User: The target is a sulfurtransferase from Geomonas.

Target sequence: MEPKELLERMKRNKGPVIVDVRTGLEFRRGHICGAHHAPTWKIFLGLAKLPADRGTELVVTCEHGPRAQITQKILHSRGYHNVTLLSGHMAGWRRSGMPVVK

Starting binder: SQYAKRLARRVANRILARMVNKAMAMATKALKGKKIAKAGPGSKASKAALRLILIRLQISIKDLQKDISDILQNPEALDELVADDDEEEHQ

Modelled complex:
């Protein structure tokens, strides 16, 4: 999903659930407004708070891509089949001048 | 402080055990897949599946290590990490 598309959908209140799999320090330094913080180790352990409806649209982001790709595969194996990645991840989001909070 | 060192070791051991148990469950599920069960243990497909699980485990441990320093500085985060509460999947 492209950053501009995500931002537009969020403004219309039709956005997906945004899953940020970075570390706590990375998340506190700036994240997408409304993003759910689910660090990769919580995803691996099944401790992440995700929607019970496995059909829910999820957009997964990390800093550069690899952690999000792994997360997508883990979530797919757990029945979350509506999972896409944020193109360029948080590095790309900031380079595009997109807004962050914290 | 000797107390803080013992607590940190106990917490790390608990979390690593949970990660190992989850990796073992993933491996068991992967090896039961029709294509991999047919190819058998030790096959190229079985080794590839296990390698992917180990890579996922390695990355999870690395990120947990970065978050453990945060957790040791934040008592509320420590409580979350040592809680016995799993998110319940409906079973």
């Amino acid at each position: 999903m492209e950053p501009k598309e995500l931002l537009e959908r969020m403004k219309r209140n039709k956005g997906p659930v945004i899953v940020d799999v970075r570390t706590g320090l990375e998340f506190r330094r700036g994240h997408i407004c409304g993003a759910h913080h689910a660090p990769t180790w919580k995803i691996f352990l099944g401790l992440a708070k995700l929607p019970a409806d496995r059909g829910t649209e999820l957009v997964v982001t990390c800093e550069h891509g690899p952690r999000a790709q792994i997360t997508q595969k883990i979530l797919h194996s757990r029945g979350y089949h509506n999972v896409t990645l944020l193109s360029g991840h948080m590095a790309g989001w900031r380079r595009s001048g997109m807004p962050v909070v914290k | 402080s000797q107390y803080a060192k013992r607590l940190a070791r106990r917490v790390a051991n608990r979390i690593l055990a949970r990660m190992v148990n989850k990796a073992m469950a993933m491996a068991t599920k992967a090896l039961k897949g029709k294509k991999i069960a047919k190819a058998g243990p030790g096959s190229k497909a079985s080794k590839a599946a296990l390698r992917l699980i180990l890579i996922r485990l390695q990355i999870s441990i690395k990120d947990l290590q970065k978050d453990i320093s945060d957790i040791l500085q934040n008592p509320e985060a420590l409580d979350e990490l040592v809680a016995d509460d799993d998110e319940e999947e409906h079973q």

Reply: All structures and effects on binding here are computed predictions, not measurements.

User: What does M19Y+D86W do to the starting binder?

Reply: It is computed to be strongly unfavorable, leaving no reliable binding pose. In helix 1, M19 rests against the target's W41, F44 and L45, while D86 in helix 4 only grazes target L47. A rigid tyrosine may fit that hydrophobic patch less well than flexible methionine, but either change could be responsible.

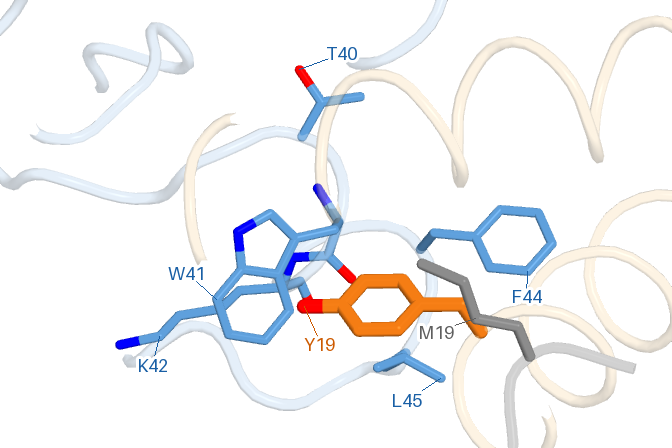
M19Y on the baseline pose near target W41, F44 and L45, with the old side chain gray, the new one orange and target residues blue. In every panel, a dashed line is a polar contact in that particular model; the text follows the consensus of the predictions, so the two can differ.

User: And A23V+E87F?

Reply: This pair is predicted to bind far more weakly. A23 just reaches target F44, and E87 brushes target G46. Such marginal contacts do not explain why the variant has no dependable pose.

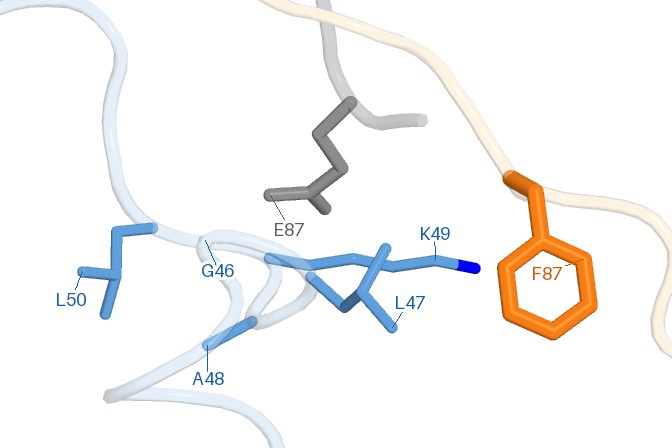
E87F on the baseline pose near target G46, L47 and K49.

User: What about D63Q+E87A?

Reply: The computed effect is very unfavorable, with no clear pose. D63 in helix 3 touches the target's T23, hydrogen-bonds to its T40 and forms a salt bridge with its R67. Glutamine is longer and uncharged, which may disturb this arrangement, though E87A is not tested separately.

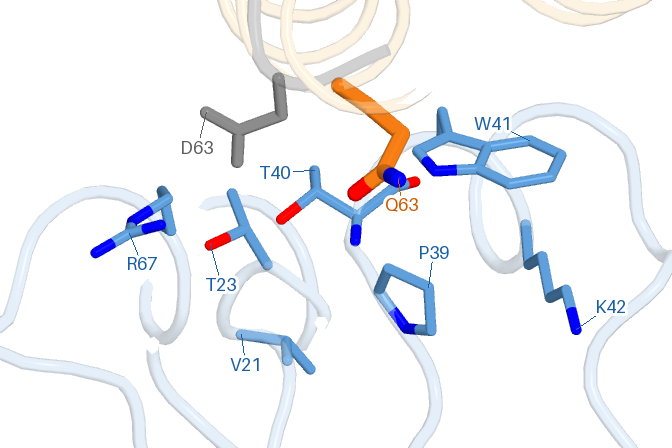
D63Q on the baseline pose near target T23, T40 and R67.

User: How does M19V+D70N fare?

Reply: Predicted binding is much weaker, and the binder's placement becomes uncertain. Valine has less reach than methionine toward target W41, F44 and L45, while asparagine lacks the charge for D70's salt bridge with target R28. Either loss could matter.

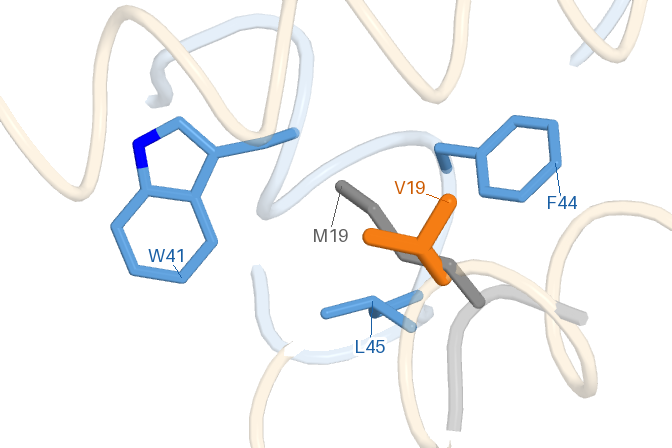
M19V on the baseline pose near target W41, F44 and L45.

User: What if the trial is L57I+D70N?

Reply: That is also computed to be strongly unfavorable, without a settled pose. L57 in helix 3 lies against target F44, and isoleucine branches closer to the backbone. Both trials containing D70N fare badly, suggesting that the salt bridge to target R28 matters, although neither isolates it.

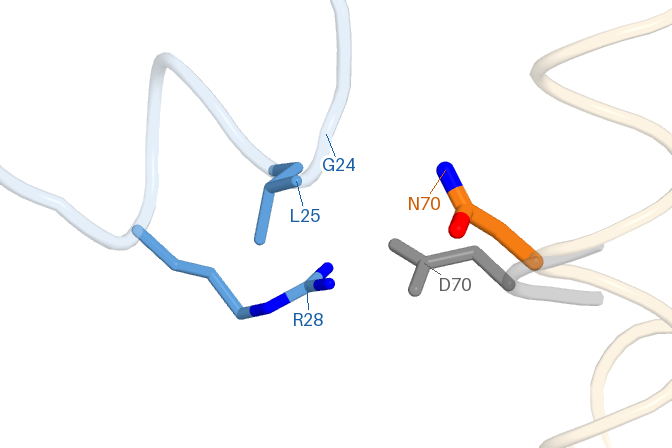
D70N on the baseline pose near target G24, L25 and R28.

User: What happens with R18G+M26F?

Reply: The variant is predicted to bind far more weakly and has no trustworthy pose. In helix 1, R18 contacts target L47 and M26 contacts target F44. Glycine removes a side chain and may loosen the helix, while phenylalanine could crowd F44.

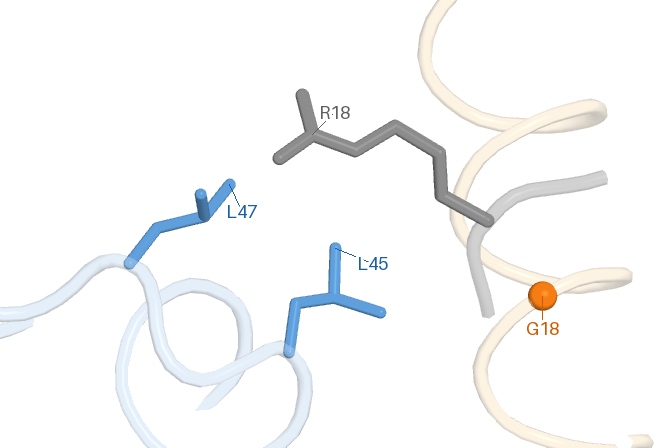
R18G near target L45 and L47.

User: And L81N+E89D?

Reply: This is computed to be favorable and becomes the baseline. Both changes lie in helix 4. N81 touches target W41 as leucine does, and position 89 has no lasting contact either way. Binder I15 gains contact with W41, while K22 loses target L45 and E80 loses its salt bridge to target K42. These mixed shifts do not clearly explain the gain.

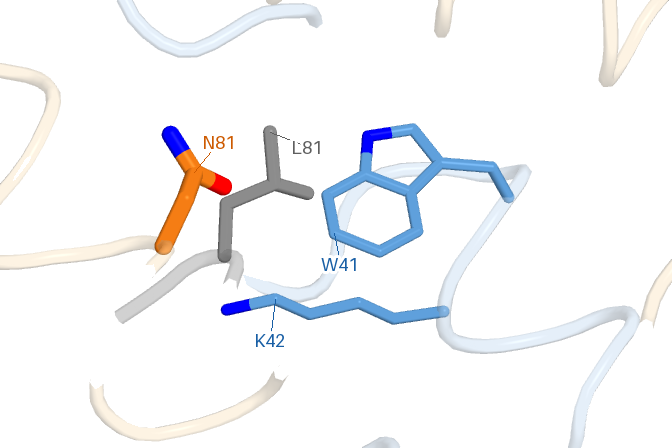
L81N near target W41 and K42, with the earlier binder laid onto the new pose.

User: From there, what does D67E+N81L do?

Reply: It is predicted to bind much more weakly, with no reliable pose. Binder D67 in helix 3 sits against the target's T23 and hydrogen-bonds to its G24 backbone and to W41. Glutamate keeps the charge, but its extra carbon may misalign those bonds. N81L restores a leucine the starting design tolerates, making D67E the likelier cause.

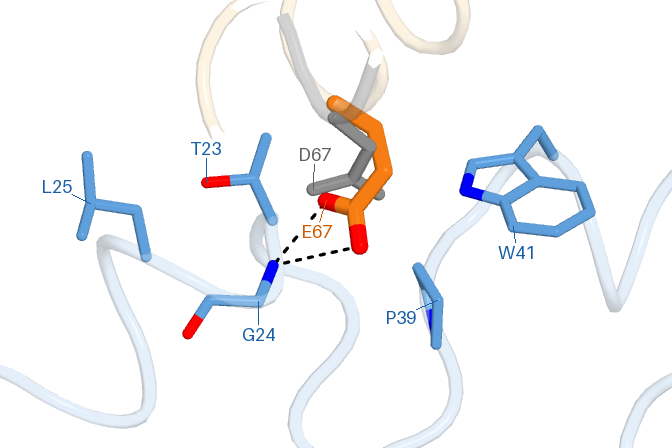
D67E near target T23, G24 and W41.

User: How about D63P+N74L?

Reply: The pair is computed to be very unfavorable, and no convincing pose emerges. Proline gives up D63's bonds to target T40 and R67 and probably distorts helix 3. Binder N74, in a loop, only skims target R28, but its change may contribute.

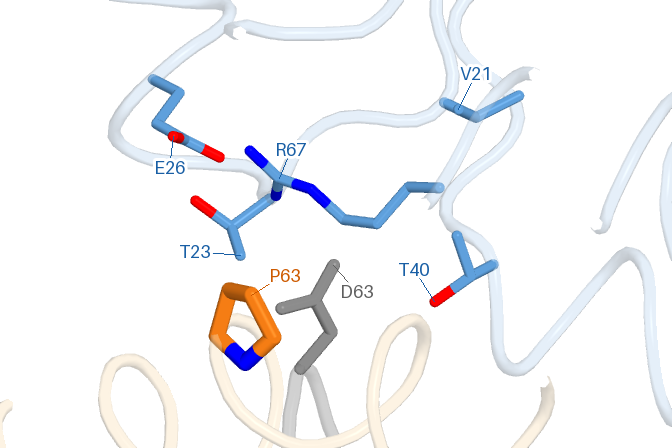
D63P on the baseline pose near target T23, T40 and R67.

User: What comes of M19F+A23G?

Reply: Far weaker binding is predicted, again with an uncertain pose. In this baseline, A23 contacts target F44, and glycine removes its methyl group. M19 still meets target W41, F44 and L45. Tyrosine, valine and phenylalanine at 19 all accompany large losses, hinting that methionine's long, flexible shape suits the patch, though each comes with another change.

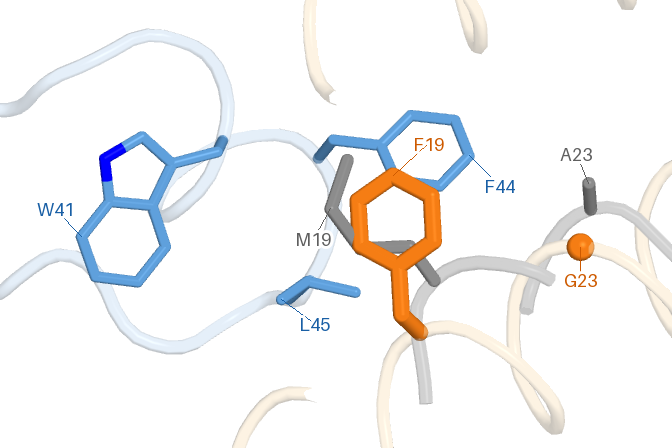
M19F+A23G near target W41, F44 and L45.

User: And S60D+D67E?

Reply: This is computed to be strongly unfavorable, leaving the pose unresolved. S60 in helix 3 sits against target F44, where a charged aspartate could be costly to bury. D67E may again disrupt the hydrogen bonds to target G24 and W41.

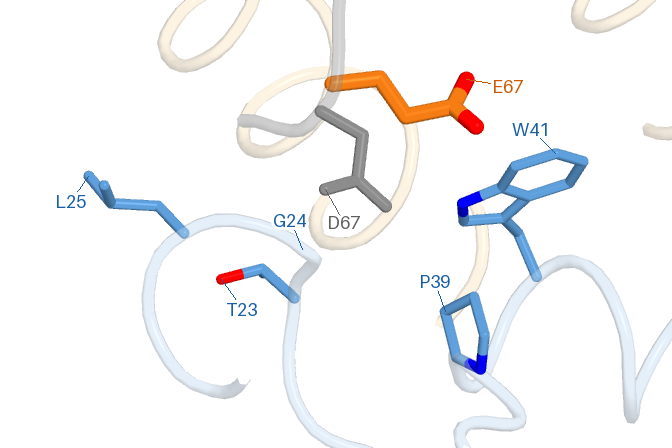
D67E on the baseline pose near target T23, G24 and W41.

User: What does R56L+D63M give?

Reply: It is predicted to bind more weakly. In helix 3, L56 keeps arginine's contact with target F44 but trades target I70 for I74. M63 spreads over target R22, T23, P39, T40, W41 and R67, giving up aspartate's hydrogen bond and salt bridge. Elsewhere, binder R18 and K22 gain target L45 and S60 gains W41, while binder L64 loses W41 and D67 loses T23. Methionine's bulk may displace its neighbors, but R56L could also contribute.

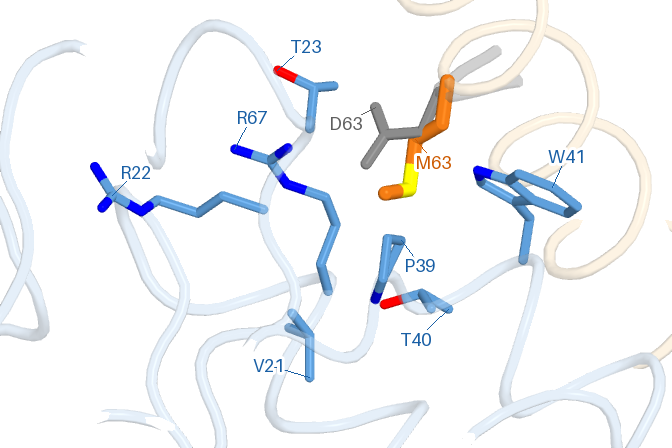
D63M near target R22, T23, P39, T40, W41 and R67.

User: What about S60D+A77Q?

Reply: The computed effect is very unfavorable, with no dependable pose. A77 in helix 4 has only a glancing contact with target R28. Suspicion therefore falls on S60D, which again puts a charge beside target F44.

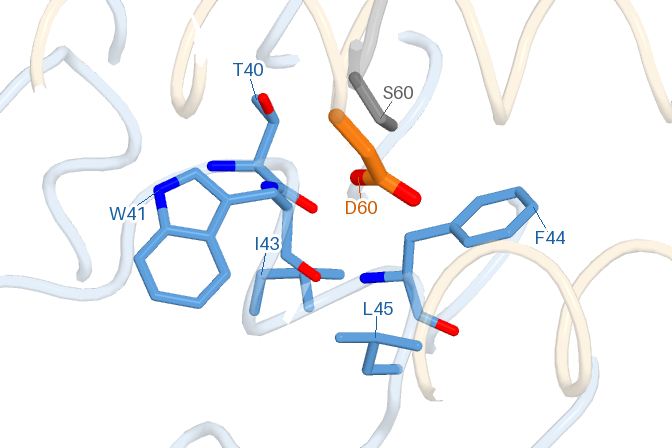
S60D on the baseline pose near target T40, W41 and F44.

User: How does D63S+N81V fare?

Reply: It is predicted to bind more tightly and is carried forward as the baseline. S63 gives up the salt bridge to target R67, nestles against T40 and W41, and hydrogen-bonds to the W41 backbone. V81 no longer holds contact with W41. Binder I59 gains target R67 and binder D70 gains target L25, although binder K66 now approaches the similarly charged R67.

The salt bridge at 63 is thus dispensable here. Alongside the glutamine, proline and methionine variants, this suggests a preference for a small, polar side chain, though N81V may share the credit.

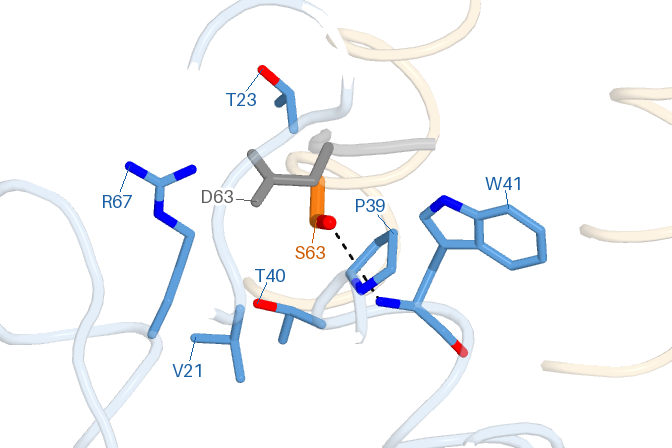
D63S near target T23, T40, W41 and R67.

User: And G33T+R56F?

Reply: This pair is computed to be favorable and becomes the new baseline. Loop position 33 makes no steady target contact with either residue. R56 touches target F44 and I70, whereas F56 also reaches T40, I43 and I74. The broad ring plausibly fills this largely hydrophobic surface better than arginine or leucine, although G33T could help indirectly.

Binder A23 regains target F44, binder L52 meets target I70 and K73, and binder K66 moves away from target R67. S63 loses its packing against T40 and its bond to the W41 backbone.

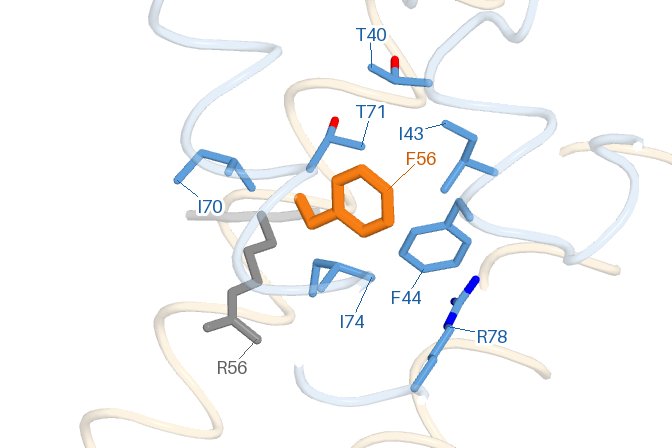
R56F near target T40, I43, F44, I70 and I74.

User: What does K22Y+A77P do?

Reply: It is predicted to bind far more weakly. Y22 keeps lysine's contact with target F44 and removes a positive charge near target R78, yet binder A23 loses F44 and F56 loses target T40. P77 drops alanine's faint contact with target R28 and may distort helix 4. The two effects cannot be separated.

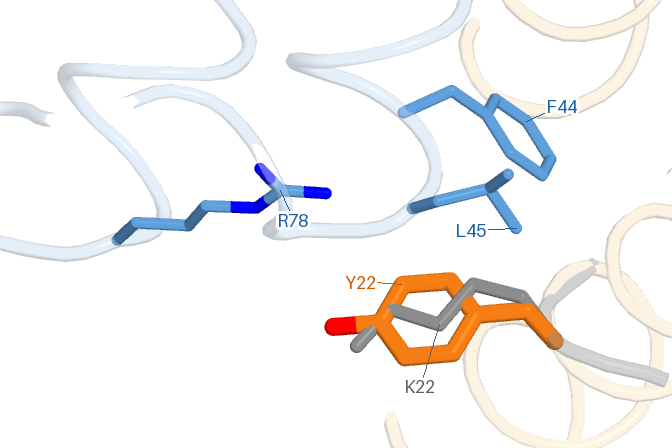
K22Y near target F44, L45 and R78.

User: Which design comes out best overall?

Reply: The one carrying G33T+R56F+D63S+L81V+E89D. It is predicted to bind far more tightly than the start, with a confidently modelled interface.

Final sequence: SQYAKRLARRVANRILARMVNKAMAMATKALKTKKIAKAGPGSKASKAALRLILIFLQISIKSLQKDISDILQNPEALDEVVADDDEEDHQ

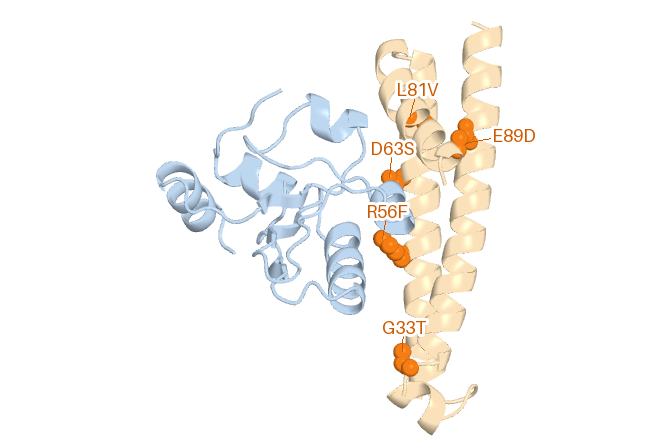
The final complex, with the target pale blue, the binder pale orange and side chains that differ from the start as orange spheres.

User: What does this target want from a binder?

Reply: The predictions favor hydrophobic coverage of the target's W41, F44 and L45, supplied by binder I15, M19, A23, M26, L57 and L64, with flexible methionine at 19. They favor an aromatic ring at binder position 56, between target F44, I70 and I74, with binder L52, I55 and I59 also covering I70.

Polar positions appear to need compact side chains. In the final model, binder S60 and S63 hydrogen-bond to target T40, and binder D67 bonds to target G24 and W41. Binder D70 and D84 form salt bridges with target R28 and K42.

The predictions argue against replacing M19, adding charge at 60, placing a long side chain at 63, lengthening D67, neutralizing D70, or putting glycine or proline into the helices. Because every trial pairs two changes, these preferences remain inferences.